# Fitting a minibinder to a basic site on an HNH domain

A surface crowded with arginine, lysine and histidine poses an awkward chemical problem. Its polar groups are comfortable in water, so a binder must compensate for each one it buries while also fitting the nonpolar patches between them. Here that surface belongs to an HNH domain-containing protein from Methylomonas, and its partner is a helical minibinder of 83 residues.

Target sequence: MARARKSLVKPRLIAFNRQAGRCFYCEQPMWMNNLDEFASSHRLKPSQAMHLKCTGEHLQAHSEGGKADRTNIVAVCAYCNRLRHQRKEPPTPEDYKALVNRRLSQGKWYGLRL

Starting binder: MPSFRERFRREFVEALDDGDYRGIRRLLREARRAGLVVSERRLIRALRRLLERLRRAGELDDQSYYYYARFLEDDARAFLRRA

All structures and outcomes here are computed predictions, and no binding has been measured. Each design is made from the best one so far, called the parent, and compared with it. Substitutions are always in the binder, and target residues are identified as such.

## D75E

Does D75E give the target a stronger partner than the starting binder?

Prediction: No, a much weaker one. D75, on helix 4, forms a salt bridge with target R82 and a hydrogen bond to target Q86. Glutamate keeps the charge and adds one methylene, yet the binder can no longer be placed reliably. The extra reach may put the carboxylate out of register with its partners.

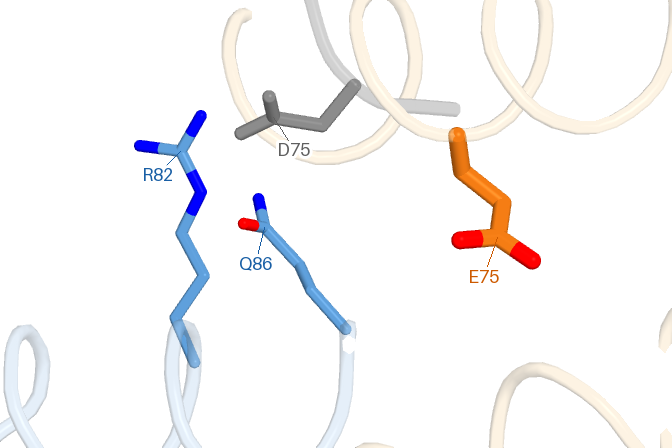
D75E beside target R82 and Q86, with the old side chain in gray, the new one in orange and target residues in blue. Dashes in these pictures mark polar contacts in a single prediction; the text goes by what most predictions agree on, which may be fewer bonds.

## R22K

How does R22K alter the way the binder recognises the target?

Prediction: Recognition worsens sharply. R22, on helix 2, rests against target H58, and with lysine the binding arrangement becomes uncertain. Both residues are positive, so the difference may lie in shape: a flat guanidinium group offers a histidine ring more surface than an amine does.

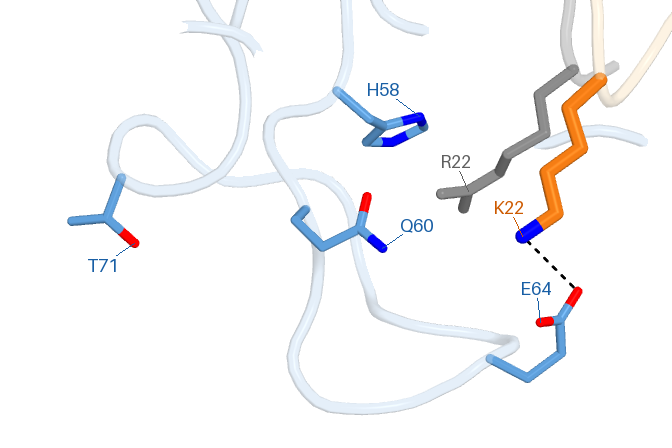
R22K with target H58, Q60, E64 and T71.

## E30V+Y67M+Y68E

Does E30V+Y67M+Y68E impair binding to the target?

Prediction: Yes, binding is severely impaired. In the parent, E30 on helix 2 touches target A2. On helix 4, Y67 lies against target M50 and A78, while Y68 only grazes target K53. The design removes two aromatic rings and relocates a negative charge, and no dependable complex emerges. The loss cannot be assigned to any one substitution.

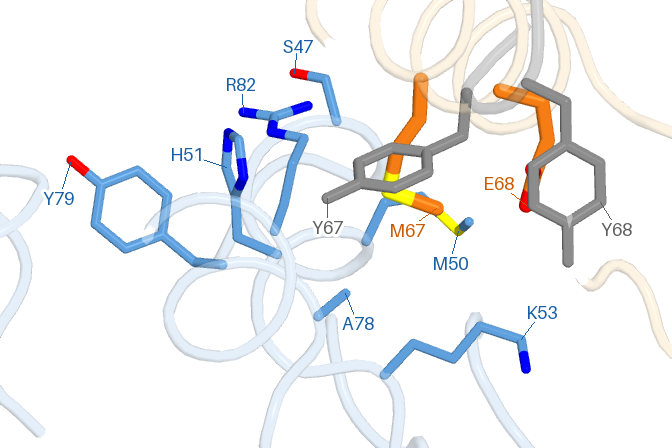
Y67M and Y68E laid onto the parent's pose, near target M50, H51, K53 and A78.

## D18T+R26Y+S64T

Is D18T+R26Y+S64T a stronger partner for the target than the parent?

Prediction: Yes, a stronger partner, and it becomes the parent. On helix 1, D18 forms salt bridges with target R5 and R12 and a hydrogen bond to the backbone of target L8. T18 gives these up and nestles against target L8, V9 and R12, keeping the backbone-to-backbone hydrogen bond with target G56. Its methyl group plausibly suits this partly nonpolar patch.

On helix 2, Y26 trades arginine's hydrogen bond to the backbone of target R3 for packing along target R3, A4 and R5. T64, on helix 4, stays at the fringe. Elsewhere, binder E14 exchanges a backbone hydrogen bond to target R5 for a salt bridge and gains a hydrogen bond to target S7, while binder E30 leaves target A2. The three substitutions arrive together, so none can claim the gain alone.

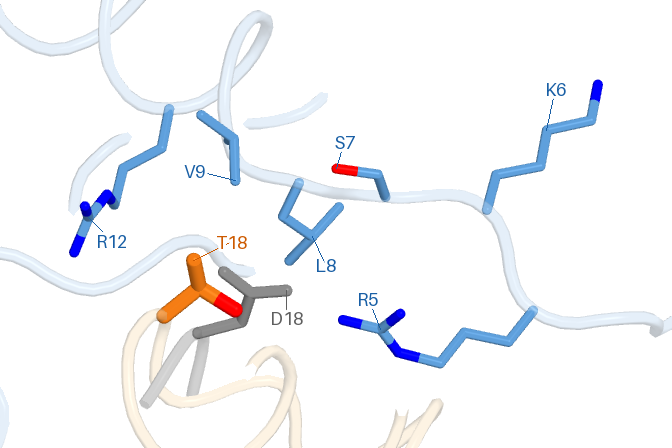
D18T among target R5, L8, V9 and R12.

## Y67F

What does Y67F do to recognition of the target?

Prediction: Recognition becomes much worse. Y67 contacts target M50 and A78, whereas phenylalanine, lacking only the hydroxyl, keeps just the alanine contact. The hydroxyl may help seat the ring, although this small change in contacts hardly explains so large a loss.

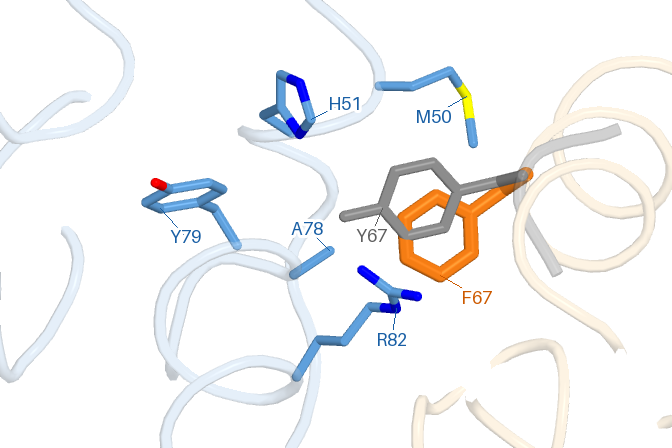
Y67F with target M50, H51, A78, Y79 and R82.

## E14Y

Is binding impaired by E14Y?

Prediction: Yes, badly. From helix 1, E14 pairs with the charge of target R5, hydrogen bonds to target S7 and touches target V9. Tyrosine is neutral and bulkier, and with it the binder has no well-defined position. Losing the salt bridge is a likely cause, and crowding may contribute.

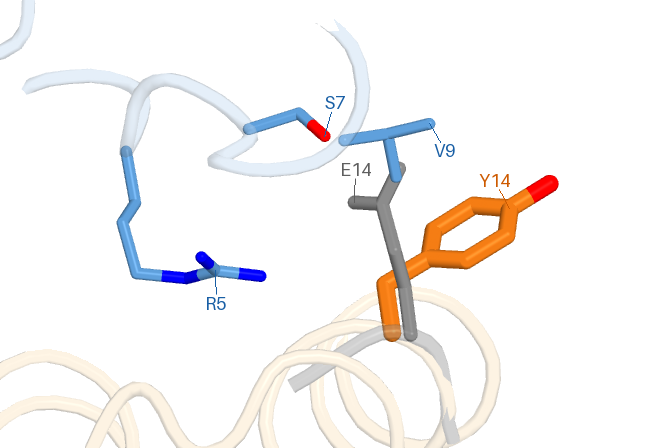
E14Y beside target R5, S7 and V9.

## A15W

Does the target gain a stronger partner from A15W?

Prediction: No, a far weaker one. A15, on helix 1, sets its methyl group against target R5. Tryptophan can stack on arginine in principle, but here it yields no trustworthy complex. There is probably too little room beside an arginine that binder E14 and Y26 also contact.

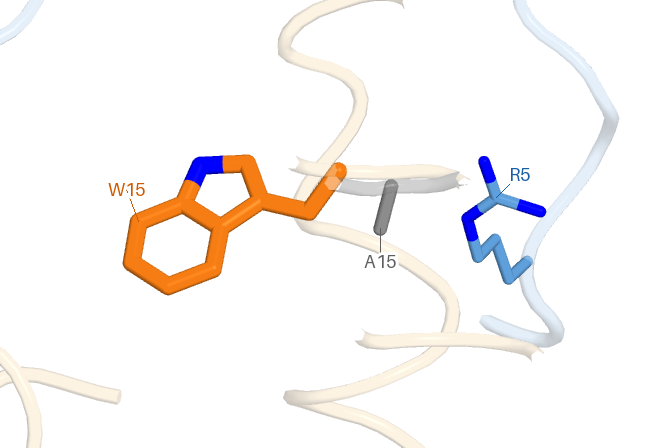
A15W laid onto the parent's pose, beside target R5.

## T18Y

How does recognition change with T18Y?

Prediction: It worsens greatly. T18 fits against target L8, V9 and R12 while its backbone bonds to target G56. With tyrosine, the docking is unresolved. Aspartate and threonine are both accommodated here, which suggests a size limit: a large ring may hold the two backbones apart.

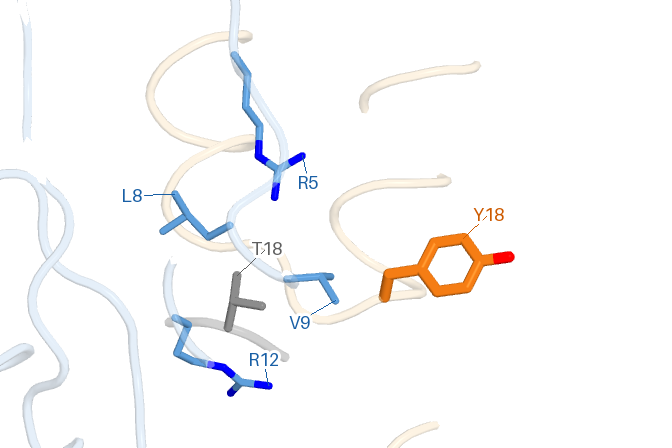
T18Y laid onto the parent's pose, among target R5, L8, V9 and R12.

## G19R

Does G19R weaken the binder's hold on the target?

Prediction: Yes, drastically. G19 lies in the loop between helices 1 and 2, where its backbone hydrogen bonds to target N81. The arginine design cannot be docked with confidence. A long, positive side chain could crowd this basic surface or disturb a turn that relies on glycine's flexibility.

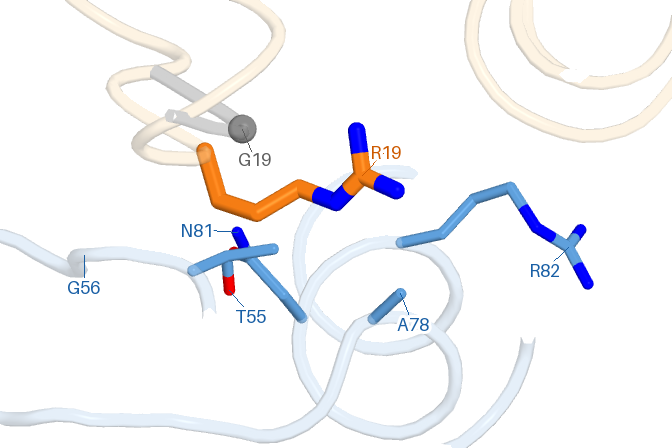
G19R laid onto the parent's pose, near target T55, G56, N81 and R82.

## R22D

Does R22D offer the target a stronger partner than the parent does?

Prediction: Yes, a stronger one, and R22D is carried forward. Where arginine leans on target H58 alone, aspartate contacts target H58, A61 and H62 and hydrogen bonds to the backbone of that last histidine. A short acid seems well suited to accepting a bond from this loop, and it may also ease repulsion from the basic target.

Contacts grow elsewhere too. Binder Y26 reaches target H62, and binder R25 and Y67 bond to the backbones of target H85 and A78, respectively.

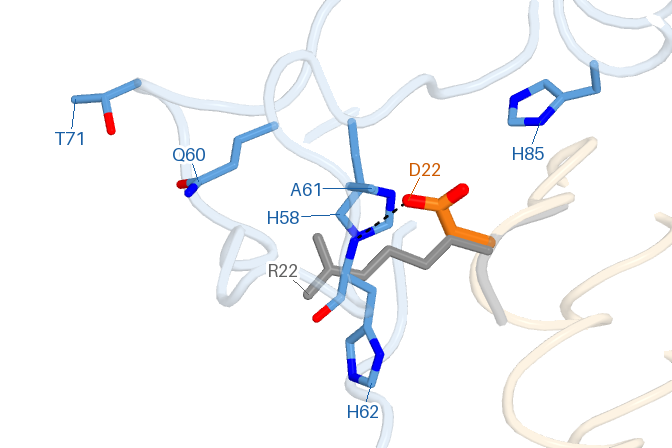
R22D with target H58, A61, H62 and H85.

## G19T

How does G19T affect recognition?

Prediction: Recognition is far poorer. Threonine retains the backbone hydrogen bond to target N81 and adds a contact with target T55, but binder F71 loses touch with target R82. Since arginine also fares badly here, a side chain in this loop may strain the turn or nudge the rest of the binder out of place.

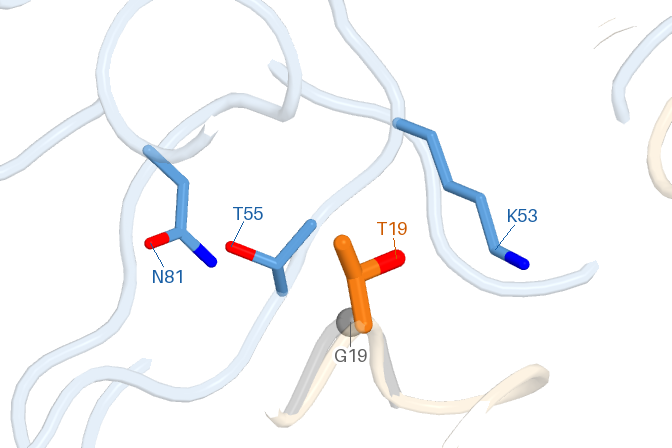
G19T beside target K53, T55 and N81.

## D22S

Does D22S impair binding?

Prediction: Yes, binding is impaired. Serine only brushes target H58, H62 and H85, without aspartate's close packing or its bond to the backbone of target H62. Binder Y67 also loses its bond to the backbone of target A78 and its contact with target R82. Being small and polar is apparently not enough, and the carboxylate's reach or charge probably matters.

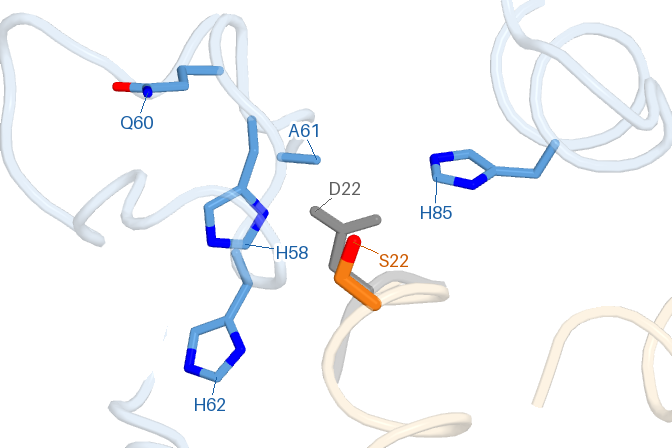
D22S with target H58, A61, H62 and H85.

## L80R

Does L80R make the binder a stronger partner?

Prediction: Yes, a stronger partner, which becomes the parent. Neither leucine nor arginine at this helix 4 position keeps a lasting contact with the target, so direct contacts do not explain the gain.

The interface does shift. Binder Y67 gains packing against target H51 and hydrogen bonds to target H51 and R82, while releasing the backbone of target A78. Binder R25 loses its bond to the backbone of target H85, and binder D75 its bond to target Q86. The substitution may act indirectly, through the seating of helix 4.

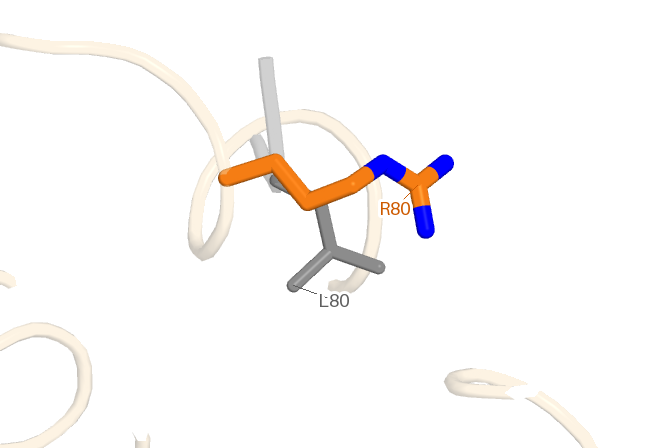
L80R, with no target residue close enough to be drawn.

## Y67F in the parent carrying R22D+L80R

How does Y67F alter recognition in this parent?

Prediction: Recognition worsens. Y67 now hydrogen bonds to target H51 and R82. Phenylalanine sits against target M50, A78 and R82 and bonds to that arginine through its own backbone, but the link to target H51 is gone. Removing the hydroxyl is unfavorable in both parents, which suggests that the ring alone is insufficient.

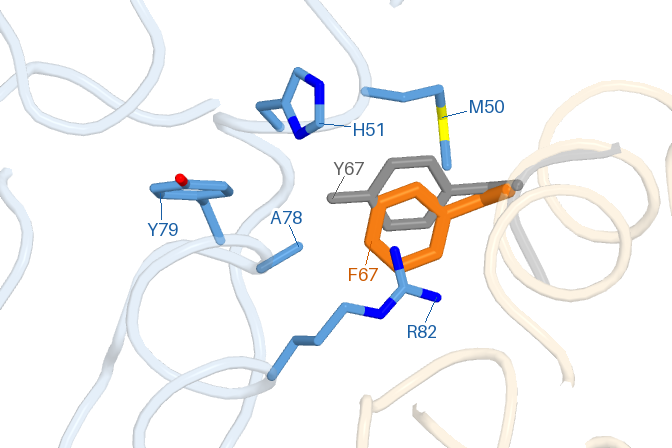
Y67F among target M50, H51, A78 and R82.

## S3T

Does binding suffer with S3T?

Prediction: No, binding is left about the same, and the parent is retained. Position 3 lies in the binder's N-terminal loop, where neither residue engages the target consistently. An added methyl group there seems to matter little.

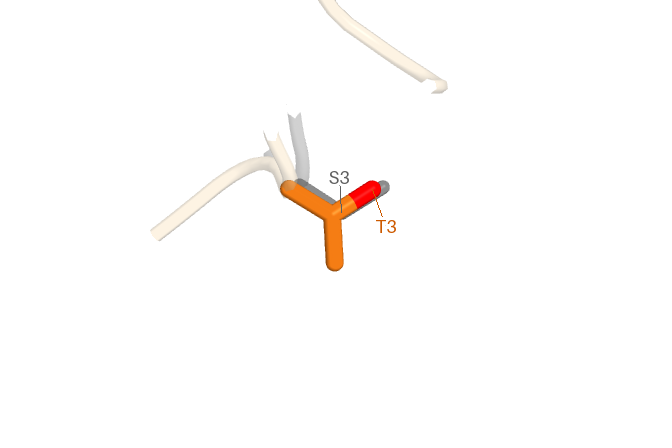
S3T, with no target residue near enough to appear.

## T18D+D22R+Y26R

Does T18D+D22R+Y26R give the target a stronger partner than the parent?

Prediction: No, a much weaker one. Restoring these starting residues removes the threonine packed against target L8, V9 and R12, the aspartate bonded to target H58 and H62, and the tyrosine lying along target A2 to R5. No reliable complex results. This agrees with the earlier gains at these positions, though it does not separate their contributions.

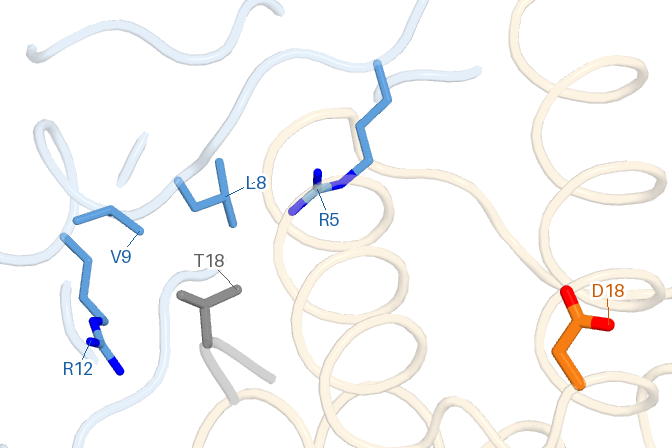
T18D laid onto the parent's pose, near target R5, L8, V9 and R12.

## D18T+R22D+R26Y+S64T+L80R

The best design overall carries these five substitutions. It is predicted to bind far better than the starting binder, and its interface is modelled with confidence.

Final binder: MPSFRERFRREFVEALDTGDYDGIRYLLREARRAGLVVSERRLIRALRRLLERLRRAGELDDQTYYYYARFLEDDARAFRRRA

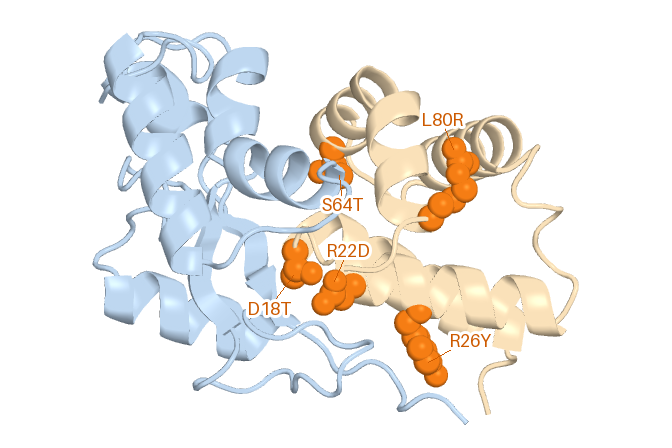
The whole final complex, with the target in pale blue, the binder in pale orange and the side chains that differ from the start as orange spheres.

What does this target want from a binder?

The predictions favor precisely placed acids around helix 1, the following loop and the start of helix 2. Binder E14 and D20 pair with target R5, binder D17 pairs with target R12 and K53, and binder D22 bonds to target H58 and the backbone of target H62. Substitutions support the choices at 14 and 22, while the case for 17 and 20 rests on modelled contacts alone. Between these acids, the favored residues are compact: alanine at 15, threonine at 18 and glycine at 19, the last two bonding to the target through their backbones.

Aromatic side chains supply much of the remaining modelled interface. Binder Y21 lies against target N81, R82 and H85, binder Y26 covers the target's N-terminal stretch, and binder Y67 and F71 meet target H51 and R82. At 67, tyrosine is preferred over phenylalanine. Arginine at 80 is favored over leucine, for reasons that remain unclear.

The predictions argue against bulk at 15 or 18, replacing glycine at 19, tyrosine at 14, and a basic residue or serine at 22. They also caution against assuming that a conservative substitution is safe, since D75E, R22K and Y67F all weaken predicted binding.